# Shaping a nanobody against a bacterial lytic transglycosylase

The nanobody covers a largely helical surface of its target, a bacterial lytic transglycosylase. One part of this surface offers hydrophobic side chains and accessible backbone near a glutamate, while the adjoining helices present lysines, glutamines and a proline. Every structure and binding outcome here comes from computation, and none has been measured.

Target sequence: MTEIAFGKKVSAAFKDKVITICDELGCDASFLMACMAFETGERFRSNTVNKVSGATGLIQFMPSTAKGLGTTTGKLAAMTEVGQLDYVAQYFKPQKGRLKTLSDVYMAILWPAAVGKAEAFVMFKVPTVQYKQNKGLDSNKDGTVTKGEAAARVQNKLTRGLSDTFRG

Starting nanobody sequence: EVQLLESGGGEVQPGGSLRLSCAASGFLVRYDIMSWYRQAPGKQREWVSHILLLGATKYAESVKGRFTISRDNAKNTLYLQMSSLRAEDTAVYYCARVFFGKLGDSIVWGQGTLVTVKP

Residues are numbered sequentially along each chain, without an antibody numbering scheme. At the start, the binder's CDR3 loop supplies most of the interface through Phe99, Phe100, Lys102, Leu103 and Ser106. CDR1 lies against target Lys93 and Pro94, while CDR2 reaches target Gly68, Leu69, Gln90 and Lys93. Each step mutates the running best and is judged against it.

## CDR3 and the surface beneath it

Step 1 changes binder Phe100 to Val in CDR3. The bottom line is much poorer predicted binding. The phenylalanine rests against target Thr65 and Gly68, and its backbone hydrogen bonds to target Tyr91. With valine, the binder cannot be placed reliably on the target. A short, branched side chain probably fails to span the helix surface that the ring covers, and Phe100 stays.

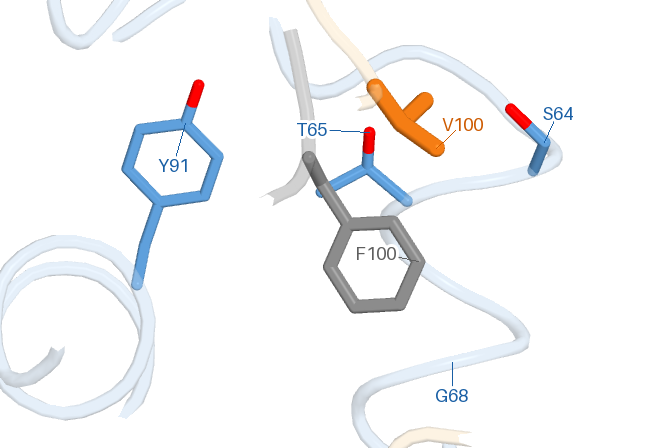
Binder Phe100 to Val, with the old side chain in gray, the new one in orange, and target Ser64, Thr65, Gly68 and Tyr91 in blue. Each close-up shows one of several predicted models, with close polar atoms joined by dashes; only those that persist from model to model count as bonds in the text.

In step 2, the Gly101 to Ser variant of the binder is predicted to lose a great deal of affinity. This CDR3 glycine only grazes target Tyr91, Ile109, Leu110 and Pro112, yet replacing it leaves no dependable model of the complex. The loop may need a backbone shape that glycine adopts easily, or there may be no room for even a small side chain. The glycine is retained.

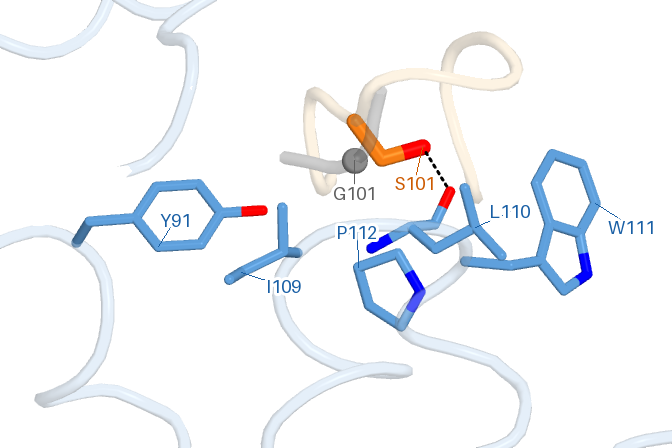
Binder Gly101 to Ser among target Tyr91, Ile109, Leu110, Trp111 and Pro112.

Step 3 pairs Phe99 to Tyr with Lys102 to Leu. Assuming the binder acquires both, the complex is expected to be far less stable. Phe99 lies against target Pro94, Gln95 and Pro112. Lys102 forms a salt bridge with target Glu39, runs along Gln60 and Met62, and meets Ile109 and Leu110 through packing and backbone hydrogen bonds. The variant has no convincing bound arrangement and is dropped. The added hydroxyl, the loss of lysine or both could be responsible.

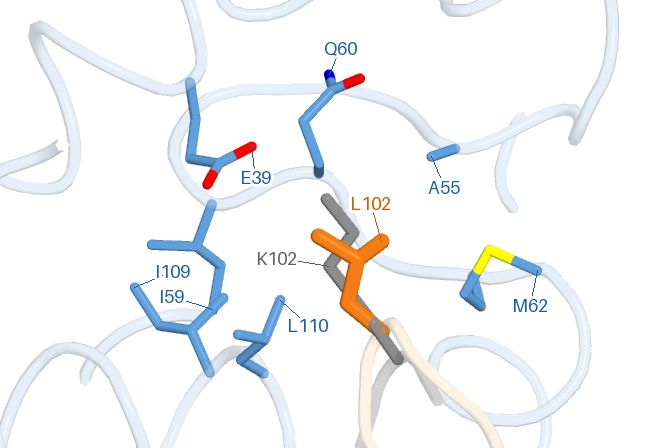
Binder Lys102 to Leu near target Glu39, Gln60, Met62, Ile109 and Leu110.

Step 4 takes binder Gly101 to Tyr, and the computed verdict is far poorer binding. Where glycine brushes target Tyr91, Ile109, Leu110 and Pro112, a whole aromatic ring now needs space, and the binder's placement becomes uncertain. Since little serine also fares badly, the likely difficulty is having a side chain here at all. The running best is unchanged.

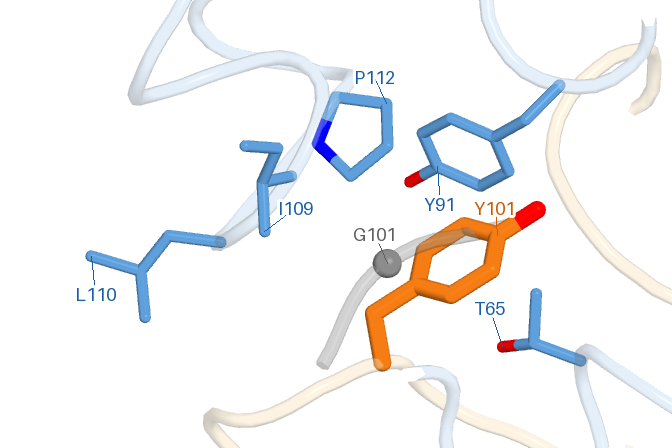
Binder Gly101 to Tyr with target Thr65, Tyr91, Ile109, Leu110 and Pro112.

The binder's Arg97 to Tyr variant, in step 5, loses predicted affinity and is set aside. Arg97 sits at the base of CDR3 and at this stage only skims target Pro94. The tyrosine variant yields no trustworthy bound structure, and so light a starting contact does not explain the loss.

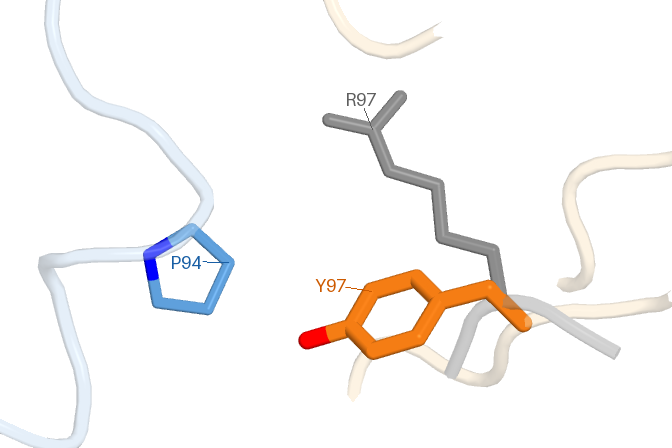
Binder Arg97 to Tyr beside target Pro94.

Step 6 changes Ser106 to Tyr, farther along CDR3. With this mutation in the binder, the modelled complex is more stable. Both residues sit against target Pro112 and Ala113, so the partners stay the same. Aromatic rings often stack well on proline, and tyrosine plausibly covers this nonpolar patch more fully than a small, polar serine can. Tyr106 joins the running best.

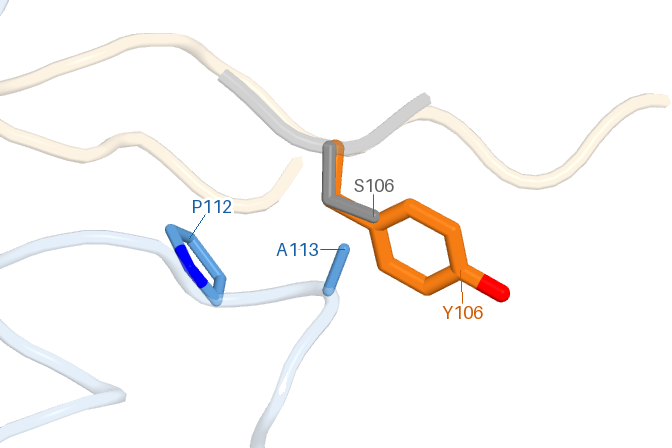
Binder Ser106 to Tyr next to target Pro112 and Ala113.

## CDR1 and CDR2 along the helices

Step 7 changes binder Tyr31 to Asp in CDR1, and the upshot is improved predicted binding. Tyrosine simply leans on target Lys93. Aspartate keeps that contact and adds a salt bridge to the lysine, which suggests that a complementary charge is worth more here than aromatic bulk. Asp31 is carried forward.

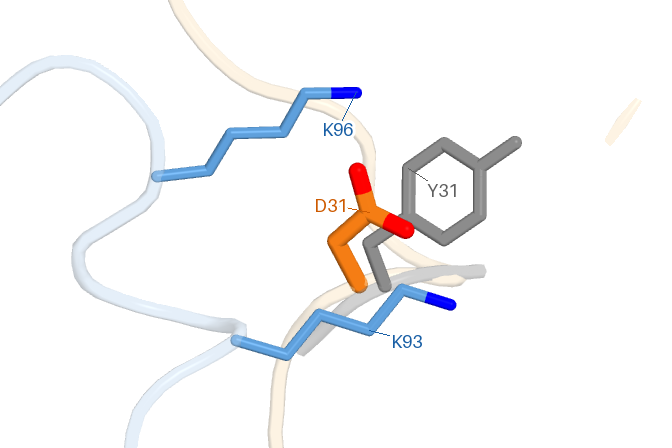
Binder Tyr31 to Asp with target Lys93 and Lys96.

Step 8 combines Leu52 to Asn and Lys58 to Leu in the binder's CDR2. This variant gains predicted affinity and becomes the running best. Position 52 trades packing against target Gly68 and Leu69 for a hydrogen bond to the Leu69 backbone. Position 58, previously without a lasting contact, now rests on target Lys67, and binder Phe100 also reaches target Ser64. An amide suits exposed backbone, and leucine may ease repulsion between two lysines, but the mutations' separate contributions are unknown.

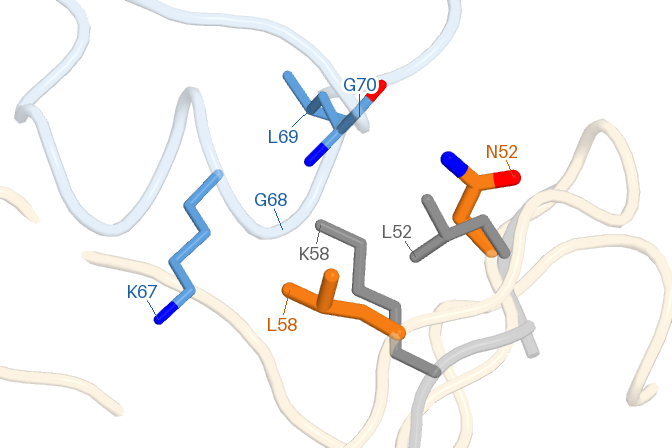
Binder Leu52 to Asn and Lys58 to Leu along target Lys67, Gly68, Leu69 and Gly70.

## The base and middle of CDR3

Step 9 takes Arg97 to Ile. If the binder acquires it, the complex is predicted to be much less stable. In the running best, Arg97 now hydrogen bonds to the backbone of target Pro94. Isoleucine makes no persistent contact, and binder Phe100 loses touch with target Ser64. Together with the tyrosine result, this suggests that arginine's long, polar side chain helps seat the loop. Arg97 stays.

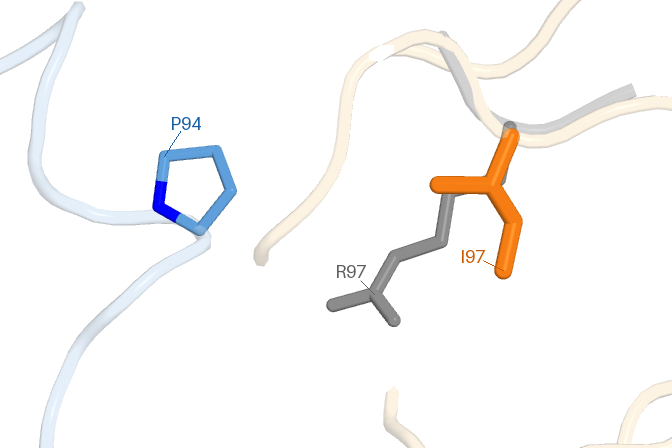
Binder Arg97 to Ile beside target Pro94.

Step 10 changes binder Gly101 to Arg. The bottom line is far poorer computed binding, and the mutation is discarded. Glycine's faint contacts with target Tyr91, Ile109, Leu110 and Pro112 give way to a complex with no reliable geometry. Small, aromatic and charged replacements all fare badly, as expected if tight space or backbone shape calls for glycine.

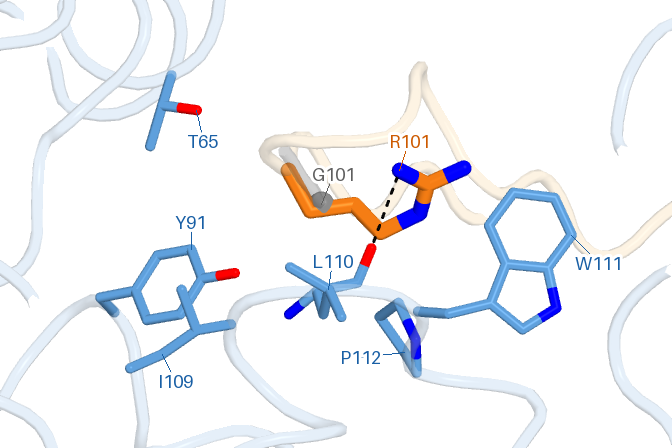
Binder Gly101 to Arg among target Thr65, Tyr91, Ile109, Leu110, Trp111 and Pro112.

In step 11, the Lys102 to Ile variant of the binder roughly keeps its predicted affinity. Isoleucine gives up the salt bridge to target Glu39 and the contact with Gln60. It still nestles against target Met62, Ile109 and Leu110 and preserves the backbone hydrogen bonds, so the charge appears dispensable. That casts some suspicion on Phe99 to Tyr in step 3, although leucine differs from isoleucine and the binder has since changed. With no clear gain, Lys102 remains.

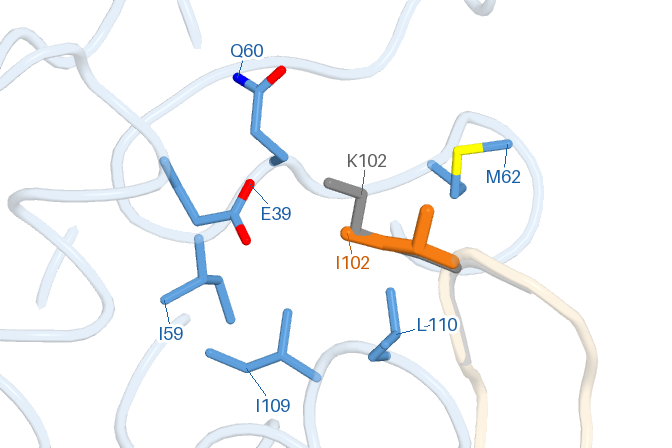
Binder Lys102 to Ile near target Glu39, Gln60, Met62, Ile109 and Leu110.

Step 12 takes binder Leu103 to Met, and the complex is expected to be about as stable as before. Either residue fits against target Leu110, Trp111, Phe124 and Asn134, with a main-chain hydrogen bond to Leu110. This largely hydrophobic site seems to accept both of these similarly sized nonpolar side chains. The running best keeps Leu103.

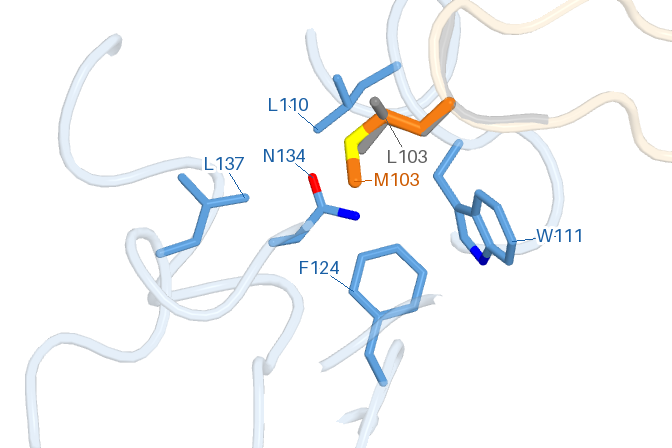
Binder Leu103 to Met with target Leu110, Trp111, Phe124, Asn134 and Leu137.

## The target helices around Thr65 and Pro94

Step 13 combines binder Asp32 to Glu in CDR1 with Phe100 to Asn in CDR3. The net result is poorer predicted binding, and neither is kept. Glutamate touches target Pro94 just as aspartate does. Asparagine holds on to target Thr65 and the hydrogen bond to Tyr91 but loses Ser64 and Gly68. The reduced coverage is a plausible cause, though the longer acid at position 32 may contribute.

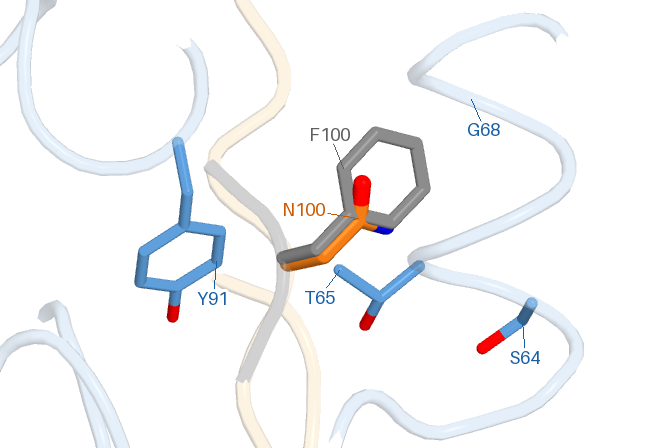
Binder Phe100 to Asn beside target Ser64, Thr65, Gly68 and Tyr91.

Step 14 returns Asp31 to Tyr and changes Phe100 to Leu. This binder variant loses modelled affinity and is dropped. The salt bridge to target Lys93 disappears, as does the contact between that lysine and binder Leu53. Leu100 keeps target Thr65, Gly68 and the hydrogen bond to Tyr91, but misses Ser64. Step 7 suggests that the reversal is costly in itself, so leucine's share is unclear.

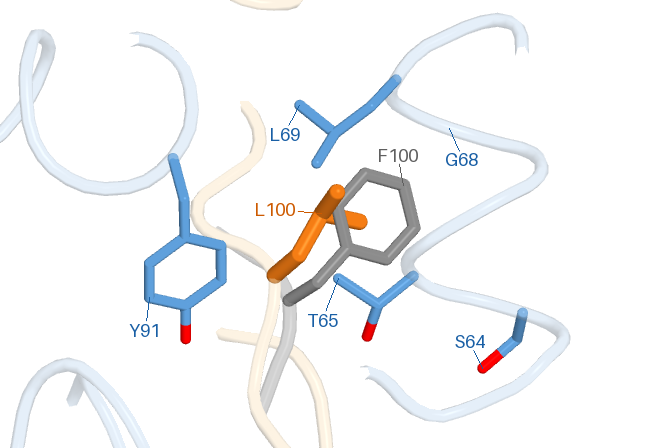
Binder Phe100 to Leu with target Ser64, Thr65, Gly68, Leu69 and Tyr91.

Step 15 changes Asp32 to Asn in CDR1. Once the binder carries it, the complex is computed to be more stable. Both residues lie against target Pro94, so the contacts offer no explanation. One possibility is that a neutral amide sheds water more easily than a carboxylate when it approaches the nonpolar proline ring. Asn32 enters the running best.

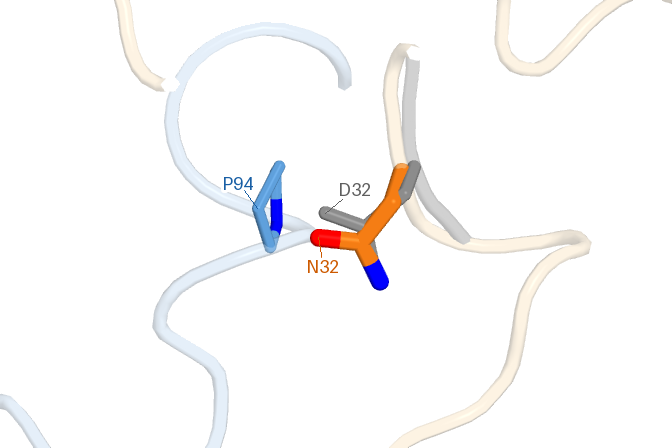
Binder Asp32 to Asn next to target Pro94.

Step 16 takes binder Leu53 to Arg in CDR2, and the prediction comes down to poorer binding. Leucine rests on target Gln90 and Lys93, whereas arginine loses Gln90 and brings a positive charge close to the lysine. The binder's Asp31 salt bridge and Asn52 hydrogen bond also vanish, along with the contact between its Phe100 and target Ser64. Local repulsion may therefore disturb all three loops. Leu53 stays.

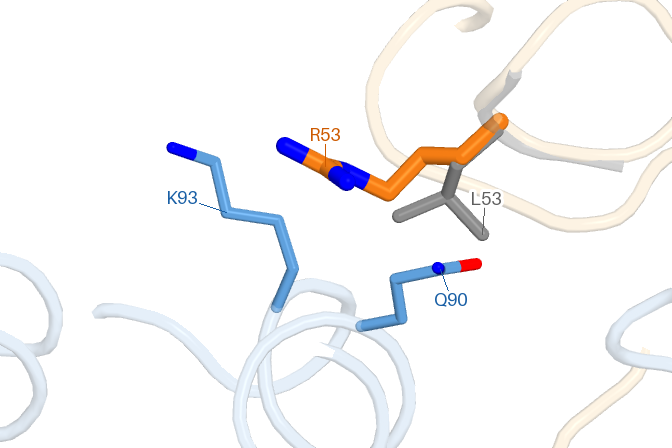
Binder Leu53 to Arg beside target Gln90 and Lys93.

In step 17, the Ile33 to Arg variant of the binder is predicted to lose affinity. This CDR1 isoleucine hardly reaches target Gly68 and Leu69. Arginine hydrogen bonds to the backbone of target Gln90 and Tyr91, and both it and binder Leu53 meet target Pro94, while binder Phe100 loses target Ser64. The new contacts may not repay the cost of burying a charge or shifting the neighbouring loop, and Ile33 is retained.

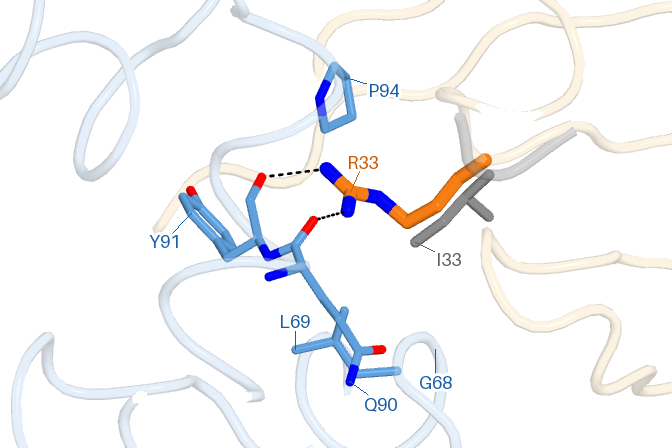
Binder Ile33 to Arg among target Gly68, Leu69, Gln90, Tyr91 and Pro94.

## The interface as a whole

The best design overall comes from step 15 and carries Tyr31 to Asp, Asp32 to Asn, Leu52 to Asn, Lys58 to Leu and Ser106 to Tyr. It is predicted to bind far better than the start, with a confidently modelled interface.

Final nanobody sequence: EVQLLESGGGEVQPGGSLRLSCAASGFLVRDNIMSWYRQAPGKQREWVSHINLLGATLYAESVKGRFTISRDNAKNTLYLQMSSLRAEDTAVYYCARVFFGKLGDYIVWGQGTLVTVKP

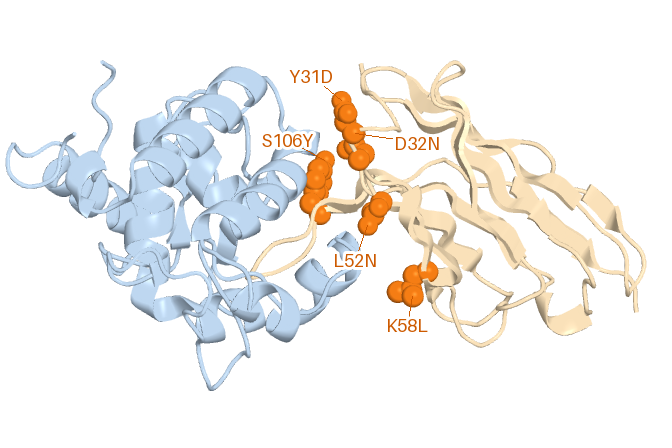
The whole final complex, with the target in pale blue, the binder in pale orange and the side chains that differ from the start as orange spheres.

The predictions favor a binder built around CDR3, with Arg97 reaching the backbone of target Pro94, Phe99 resting on that proline, Phe100 covering the helix around target Thr65, and glycine at 101. Binder positions 102 and 103 pair with the target's backbone and tolerate some variety in side chains that offer nonpolar surface: lysine or isoleucine at the first, leucine or methionine at the second. At 106, tyrosine is preferred to serine over target Pro112 and Ala113.

In the binder's other loops, the predictions favor aspartate at 31 opposite target Lys93, a neutral amide at 32, leucine at 53, and Asn52 together with Leu58. They argue against adding a side chain at 101, replacing Arg97, shrinking Phe100, or placing arginine at 33 or 53.